# Antibody variants against an HTH hxlR-type domain-containing protein

The antibody Fv covered a highly charged surface of its target, an HTH hxlR-type domain-containing protein. Helices bearing glutamates and arginines formed most of the site, joined by a short loop with proline, leucine and arginine, and by a strand with histidine and glutamate.

Target sequence: MTIACTTGQHSDHDVYAAQCPCRAMLDLLANKWSALAIGALEEGPLRFGELQRCLQGVSPKVLTQTLRRLETFGFLDRTVIPAVPLHVEYSLTELGRSAAVPLGQLRSWVEENVDRSAAVQPCAGD

Starting design: VH: QVQLVQSGAEVKKPGASVKVSCKASGYTFTAYAMHWVRQAPGQGLEWMGRIILISGTTKYAPRLQDRVTMTRDTSTSTVYMELSSLRSEDTAVYYCARLVRSGDDENYWGQGTTVTVSS VL: DVVMTQSPLSLPVTLGQPASISCKSSQSLVDKDGYTYLNWFQQRPGQSPRRLIYEMSNRDSGVPDRFSGSGSGTDFTLKISRVEAEDVGVYYCMQDLQDLWTFGQGTRLEIK

In silico complex, binder last:
């Protein structure tokens, strides 16, 4: 018999259970590049290069993998538009927009509280 | 079909404030940012700023930053633009617009709201 | 701020003849992937603006093929191959490369 954590089981799923499917979703959304990509898409559809520009420091390979996983989990759609040059854009689904709310709260909290952490150095260019 | 319907014309004195509303329908309100653009009589278009509708986060044109406030009410699908400390040069038609960079989603504009600032 | 400069500011044209409007930006509008963040808008008398061209050369849905856009990193041109009466209005270039968007001052197209 395992001891259930008191902060889990908001539904038939339990994030503290190792085999719960919600663990895979949590793993994806807890990744910084996933969280940042969802945040950038709050303004509306964006192309790969626009996302890469917003997500400073992300490699094309990592961004490609991140967007593919988010699409697979149903957080975003990838749309190909015949244009010159070829136009591929990403947009949040309804599920993606609902996830953007708690992720945005995390982003704001980090920005507001980073100076309270002894381990974090001031931003470059100071 | 997408519609952006703005509040009616306003006449204001210098030093007052104006709040223009923009009600969106026909699409998922929070899926796009909303922009505000104004046009003084006989003059060109001036971008004022935009608001992200999921978070309420804003970006304003630097020359207006101290006087403009954009807010939204997701329950009524309505965006607001408030401009304070009005001057005669703020006389303009004010537009809300759903502007996107790509051609997959079209740009849509409200009908415009005339704000007249006179003593 | 990126400054967008249009010429001419007034353009009288004979029906059926071509028209050309120039726009220059104070800095390059081309990103590292080669996309150009230059748009053209049309505002007919008494109407709200509408977008004609995005990414320098792509026509929006419903825009007649007599409109075409071209250019380089800082120099852009909107062409109308054969002007029609419905083309009367003001044309604006606009850049959306950066978080601060800016319009040109406008070019008024009139039928003479």
């Amino acid at each position: 018999m395992t001891i259930a954590c008191t902060t889990g089981q908001h539904s038939d799923h339990d994030v503290y259970a190792a085999q719960c499917p919600c663990r895979a979703m949590l793993d994806l959304l807890a990744n910084k590049w996933s969280a940042l990509a969802i945040g950038a898409l709050e303004e509306g559809p964006l192309r790969f290069g626009e996302l890469q520009r917003c997500l400073q420091g992300v490699s094309p390979k990592v961004l490609t993998q991140t967007l593919r996983r988010l699409e697979t989990f149903g957080f975003l759609d990838r749309t190909v538009i015949p244009a010159v040059p070829l136009h591929v854009e990403y947009s949040l689904t309804e599920l993606g927009r609902s996830a953007a709310v708690p992720l945005g709260q995390l982003r704001s909290w980090v920005e507001e509280n980073v100076d309270r952490s002894a381990a974090v150095q001031p931003c470059a260019g100071d | 079909q997408v519609q952006l319907v703005q509040s009616g014309a306003e006449v204001k004195k210098p030093g007052a404030s104006v709040k223009v509303s923009c009600k969106a329908s026909g699409y998922t309100f929070t899926a796009y940012a909303m922009h505000w653009v104004r046009q003084a009589p006989g003059q060109g278009l001036e971008w004022m700023g935009r608001i992200i509708l999921i978070s309420g986060t804003t970006k304003y044109a630097p020359r207006l930053q101290d006087r403009v406030t954009m807010t939204r009410d997701t329950s009524t699908s309505t965006v607001y633009m408030e401009l304070s400390s009005l001057r005669s040069e703020d006389t303009a038609v004010y537009y809300c617009a759903r502007l996107v960079r790509s051609g997959d989603d079209e740009n849509y504009w409200g009908q415009g709201t005339t704000v007249t600032v006179s003593s | 701020d990126v400054v967008m400069t249009q010429s001419p500011l007034s353009l009288p044209v004979t029906l059926g003849q071509p028209a050309s409007i120039s726009c220059k930006s104070s800095q390059s509008l081309v990103d590292k992937d080669g996309y150009t963040y230059l748009n053209w808008f049309q505002q007919r008398p008494g109407q709200s603006p509408r977008r004609l061209i995005y990414e320098m050369s792509n026509r929006d849905s419903g825009v007649p093929d007599r409109f075409s856009g071209s250019g380089s990193g800082t120099d852009f041109t909107l062409k109308i191959s054969r002007v029609e009466a419905e083309d009367v209005g003001v044309y604006y270039c606009m850049q959306d490369l950066q978080d601060l968007w800016t319009f040109g001052q406008g070019t008024r197209l009139e039928i003479k």

Antibody residues are marked HC (heavy chain) or LC (light chain) and numbered sequentially along each chain, while unmarked residues belong to the target. Every structure and outcome here reflects how a prediction model saw the interface, and none was measured in a laboratory. Each step was compared with the running best, initially the starting design.

Step 1. The first variant combined HC A31→L, HC R101→K, LC M56→V and LC L97→F. HC A31 had rested against R97, and HC R101, in CDR-H3, had formed a salt bridge with E50 while lying near the like-charged R53. LC L97 had only grazed R53, and LC M56 had no consistent contact. Computed binding went down sharply, and the model could not place the antibody reliably. Lysine preserved the positive charge at HC 101, but the loss could not be assigned to any one mutation.

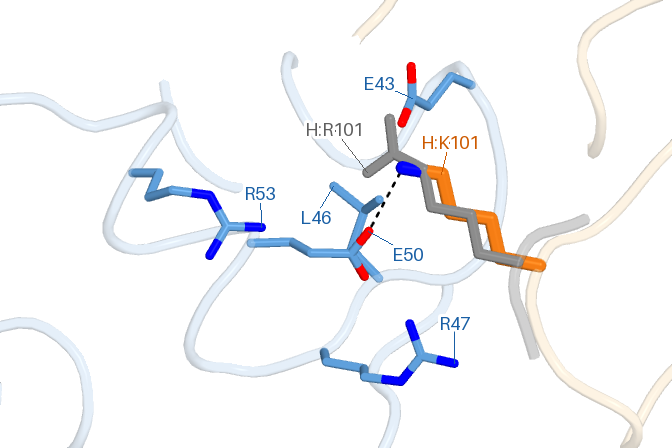
HC R101→K is shown with E43, R47, E50 and R53, with the old side chain gray, the new one orange and target residues blue. Only one of the repeated predictions is pictured each time, with dashes for its possible hydrogen bonds; the text goes by what most predictions agree on, which may be fewer bonds.

Step 2. HC I54→P replaced a CDR-H2 isoleucine that had packed against E42, R97 and A100. This sent computed binding far down and left the docking uncertain. Proline is shorter and restricts the backbone, which the loop may have tolerated poorly with the neighbors it had in this design.

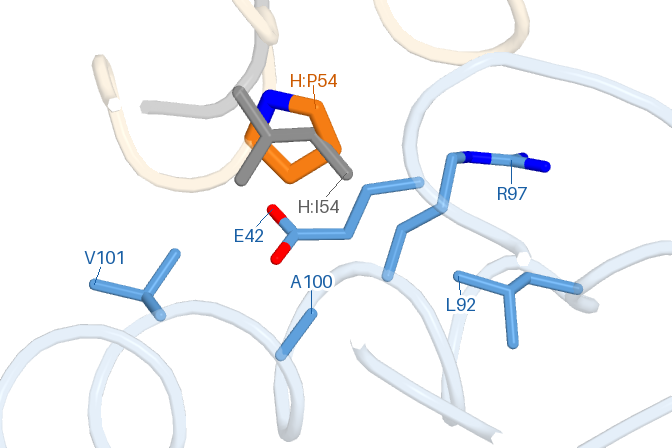
HC I54→P is shown beside E42, R97, A100 and V101.

Step 3. HC T28→Y, HC I54→N, HC D105→Y and LC Y35→D came together. HC T28 had brushed R97, HC I54 had lain against the target helices, and HC D105 had sat near the like-charged E89. LC Y35 had contacted R47 and P85 and hydrogen-bonded to the L86 backbone. Computed binding fell steeply, with no dependable complex to inspect. Exchanging the isoleucine and tyrosine for small polar residues may have cost packing, although neither was isolated.

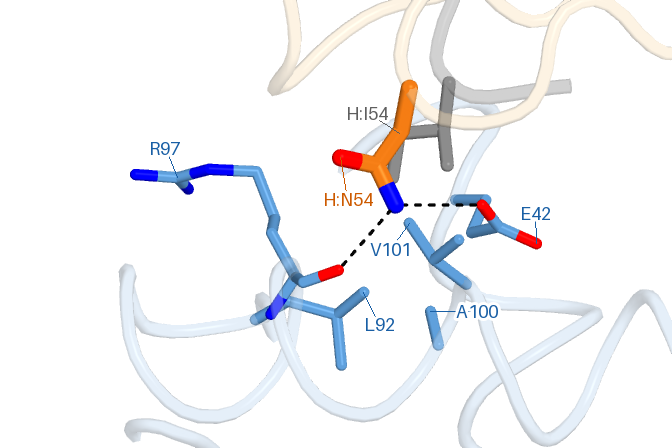
HC I54→N appears with E42, R97, A100 and V101.

Step 4. The mutations were HC T28→Y, HC A31→N, HC R101→Y and LC L97→W. The first two positions had faced R97, while HC R101 had paired with E50 and LC L97 had skimmed R53. Computed binding went down by a wide margin. The model settled on no clear arrangement, so crowding by the new aromatic rings and loss of the arginine both remained possible causes.

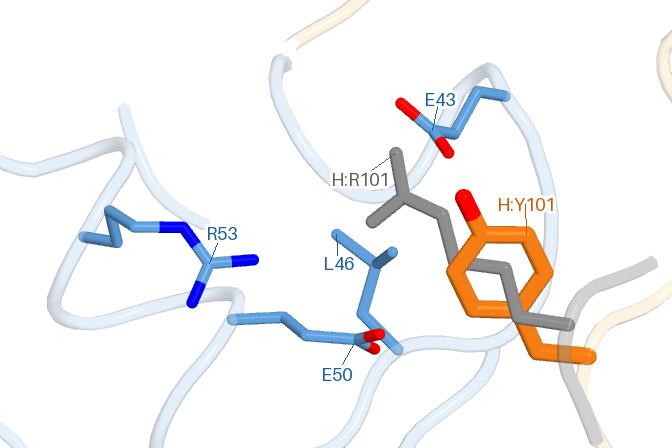
HC R101→Y is laid onto the earlier design's pose, near E43, L46, E50 and R53.

Step 5. LC S57→N altered a CDR-L2 serine in marginal contact with V84. Computed binding held about level, and the mutation was not kept. Asparagine touched V84 just as lightly, suggesting that either small polar residue suited this edge of the interface.

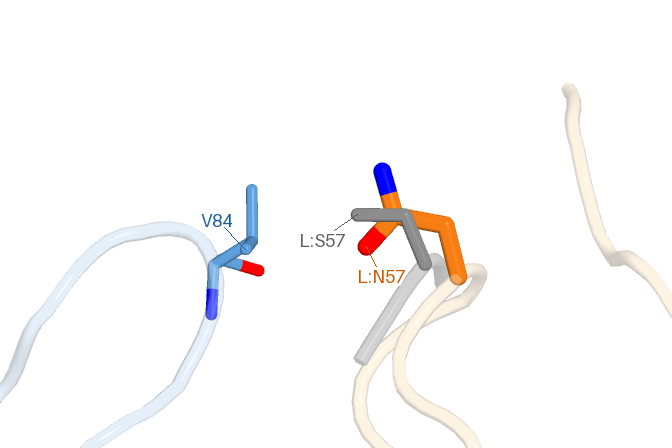
LC S57→N is shown next to V84.

Step 6. HC R101→G, made alone, removed the side chain that had bridged to E50 near R53. A large drop in computed binding followed, and the antibody's placement became uncertain. Glycine offers neither charge nor side-chain packing and makes loops more flexible, so any of these effects could have contributed.

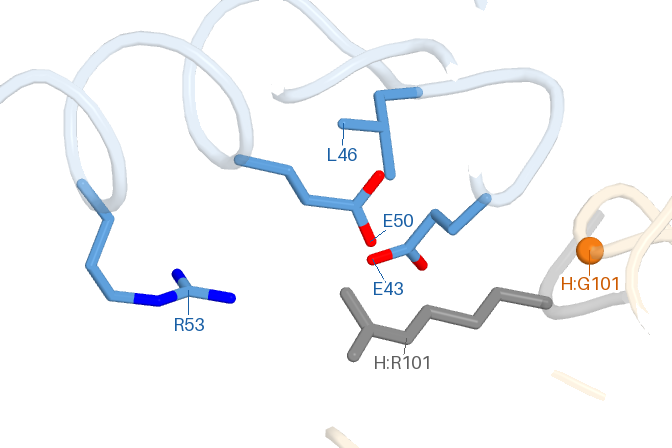
HC R101→G is overlaid on the earlier design's pose, with E43, L46, E50 and R53.

Step 7. This variant carried HC A33→G, HC S55→D, LC N58→H and LC L97→H. HC A33 had nestled against E43, with a hydrogen bond between their backbones, and LC N58 had bonded to the V84 backbone. HC S55 and LC L97 had lightly touched E42 and R53, respectively. Computed binding went far down, and no trustworthy pose emerged. A looser CDR-H1 or an aspartate repelled by E42 were plausible causes that this step could not separate.

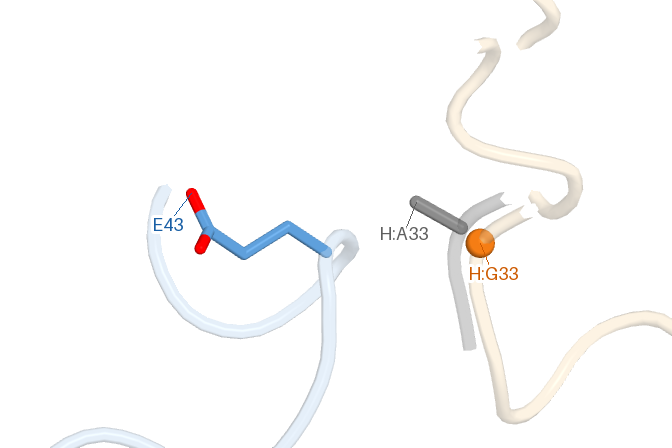
HC A33→G is placed on the earlier design's pose beside E43.

Step 8. HC I54→K put a long, charged side chain where isoleucine had met E42, R97 and A100. Computed binding dropped heavily, leaving no reliable contacts to read. Although lysine could in principle pair with E42, the nearby R97 and nonpolar A100 may have made this a poor place for a positive charge.

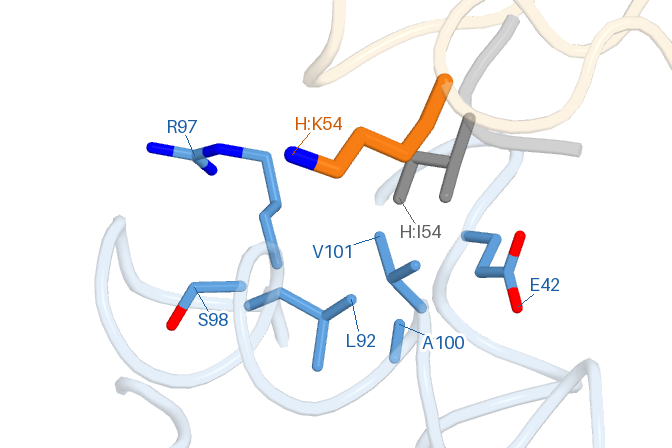
HC I54→K is shown among E42, R97, A100 and V101.

Step 9. HC A31→P, at a contact with R97, accompanied LC D31→N, LC Y35→E and LC Y37→P in CDR-L1. LC D31 had formed a salt bridge with R53, both tyrosines had leaned on R47, and LC Y37 had hydrogen-bonded to R47 and E50. Together they drove computed binding far down. The complex was poorly defined, perhaps because so much of CDR-L1 had changed at once.

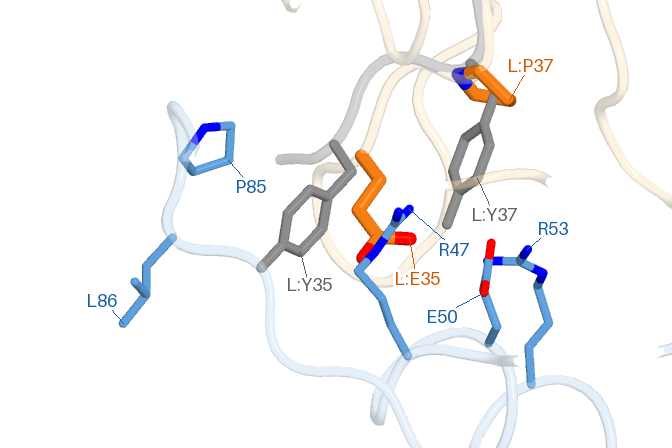
LC Y35→E and LC Y37→P are laid onto the earlier design's pose, with R47, E50, R53, P85 and L86.

Step 10. HC T28→L, HC A31→L and HC I54→P changed residues around R97, while HC D104→G removed an aspartate that had touched I81 near E89. Computed binding again went down greatly, without a credible docking. HC I54→P had been enough to do this in step 2, so little could be inferred about its companions. The starting design remained the running best.

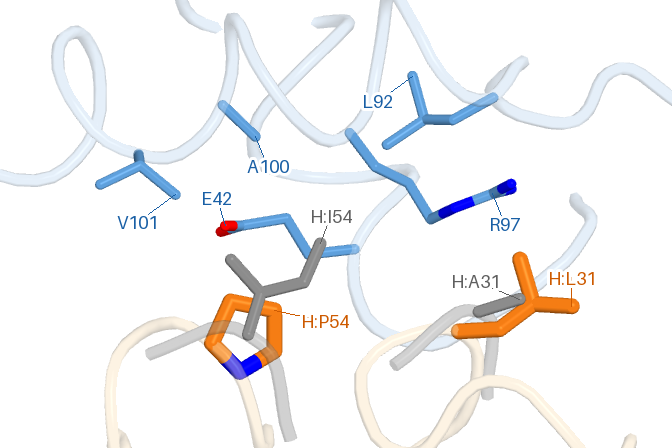
HC A31→L and HC I54→P appear with E42, R97, A100 and V101.

Step 11. LC Y37→D replaced the tyrosine that had packed against and hydrogen-bonded to R47 and E50. Computed binding went up sharply, making this variant the running best. LC D37 formed a salt bridge with R47, as did LC D33, which also met G49. Elsewhere, HC D105 no longer lay near E89, HC D104 left I81, and HC R101 lost its bridge to E50. Better charge pairing around R47 probably outweighed the lost contacts and the new aspartate's closeness to E50.

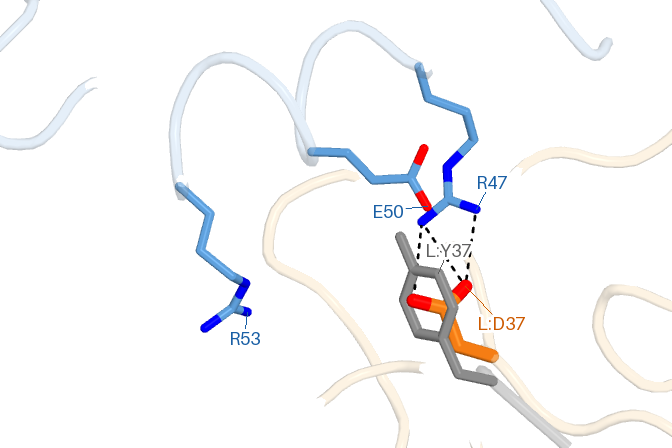
LC Y37→D is shown with R47, E50 and R53.

Step 12. HC I52→K changed a CDR-H2 isoleucine that had lain against E42 and E43. Computed binding rose, and the mutation joined LC Y37→D in the running best. The lysine still packed against E42 and added a hydrogen bond to the G39 backbone. The HC S55 backbone bonded to E42, HC D104 regained I81 and LC K32 met Q52, while HC A31 lost R97. A flexible chain ending in an amine likely suited this acidic stretch of helix better than a hydrocarbon.

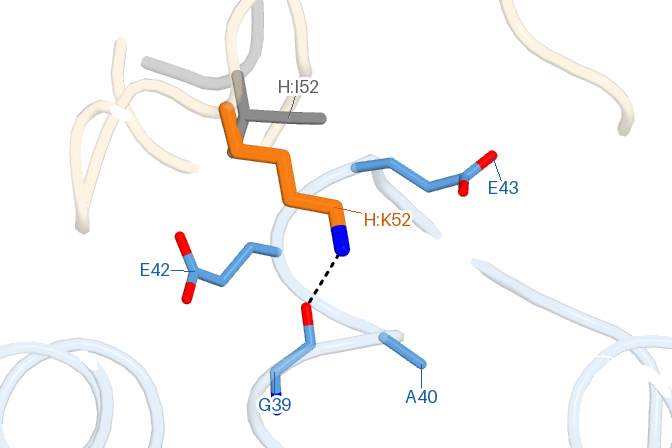
HC I52→K is shown beside G39, A40, E42 and E43.

Step 13. HC I54→P, HC S102→R, LC K32→S and LC D37→Y were combined. HC I54 had contacted E42, R97, A100 and V101, and HC S102 had hydrogen-bonded to E89. LC K32 had touched Q52, and LC D37 had paired with R47. Computed binding went up, and all four were carried forward. HC R102 formed salt bridges with E50 and E89 while lying against the like-charged R47. HC P54 kept contact with E42 and R97, LC Y37 hydrogen-bonded to E50, and LC S32 had no lasting partner. HC T30 and HC A31 engaged R97, and HC T57 bonded to R107, although HC R101 lost some packing and LC D31 a bridge to R47. The new arginine may have driven the gain, but no variant isolated it. Proline, damaging in step 2, was evidently tolerated in this altered setting.

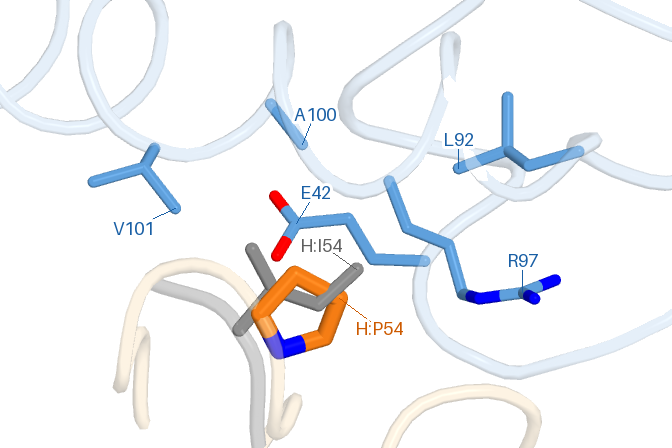
HC I54→P appears with E42, L92, R97, A100 and V101.

Step 14. HC S55→Q lengthened a residue that had hydrogen-bonded to E42 through both backbone and side chain. Computed binding went down steeply, so the serine stayed. Glutamine rested against G104 instead of bonding to E42, and HC T57 lost its bond to R107. The short hydroxyl had probably held CDR-H2 at a spacing that the longer amide could not reproduce.

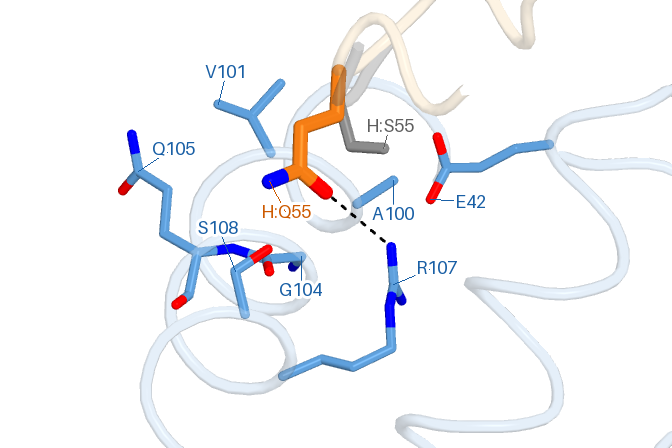
HC S55→Q is shown with E42, G104 and R107.

Step 15. HC A31→L, HC R102→T, LC L97→F and LC Q98→E were made together. HC A31 had touched R97, HC R102 had bridged E50 and E89, LC L97 had contacted R53, and LC Q98 had no regular partner. Computed binding went down, and the running best stood. HC L31 and LC F97 kept their predecessors' contacts, and LC E98 gained none. HC T102 packed against P45, L46, R47 and E89 and hydrogen-bonded to E50 and the P45 backbone. These neutral contacts may not have repaid the lost salt bridges, though the other mutations could have contributed.

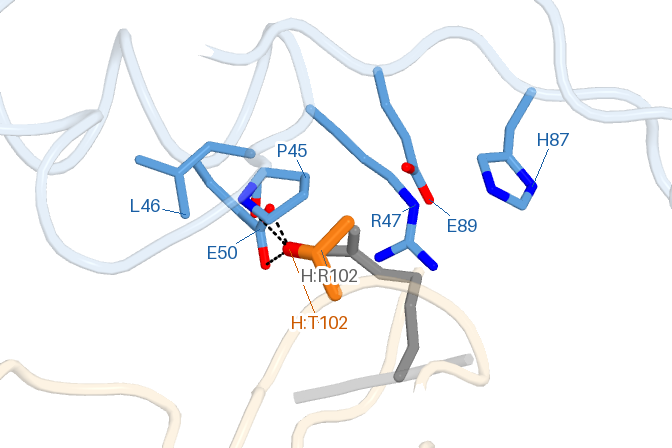
HC R102→T is shown among P45, L46, R47, E50 and E89.

The best design overall came from step 13, with computed binding far above that of the start. It carried HC I52→K, HC I54→P, HC S102→R and LC K32→S, with LC 37 back at tyrosine.

Final design: VH: QVQLVQSGAEVKKPGASVKVSCKASGYTFTAYAMHWVRQAPGQGLEWMGRIKLPSGTTKYAPRLQDRVTMTRDTSTSTVYMELSSLRSEDTAVYYCARLVRRGDDENYWGQGTTVTVSS VL: DVVMTQSPLSLPVTLGQPASISCKSSQSLVDSDGYTYLNWFQQRPGQSPRRLIYEMSNRDSGVPDRFSGSGSGTDFTLKISRVEAEDVGVYYCMQDLQDLWTFGQGTRLEIK

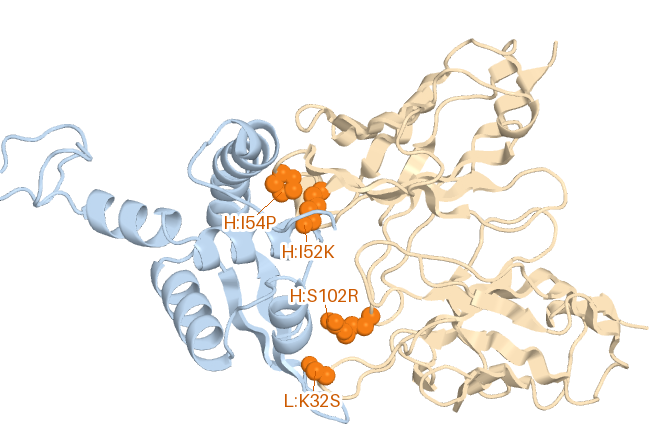
The whole final complex is shown with the target pale blue, the antibody pale orange and side chains that differ from the start as orange spheres.

The predictions favored a binder that matched this surface's charges locally. Along the helix bearing E42 and E43, they preferred lysine at HC 52 and a small serine at HC 55, each supported by a single mutation, while HC A33 supplied a backbone bond. In CDR-H3 they favored arginines, with HC R101 finally paired to E43 and HC R102 spanning E50 and E89, although the evidence for the latter came from combined mutations. The target's R47 and R53 were met by acidic LC E55 and LC D31, with packing from LC Y35 and LC L97. LC 37 could serve as an aspartate facing R47 or a tyrosine facing E50, and proline at HC 54 depended on the surrounding sequence. The predictions argued against glycine at HC 101, lysine at HC 54, glutamine at HC 55 and, less certainly, replacing several CDR-L1 contact residues at once.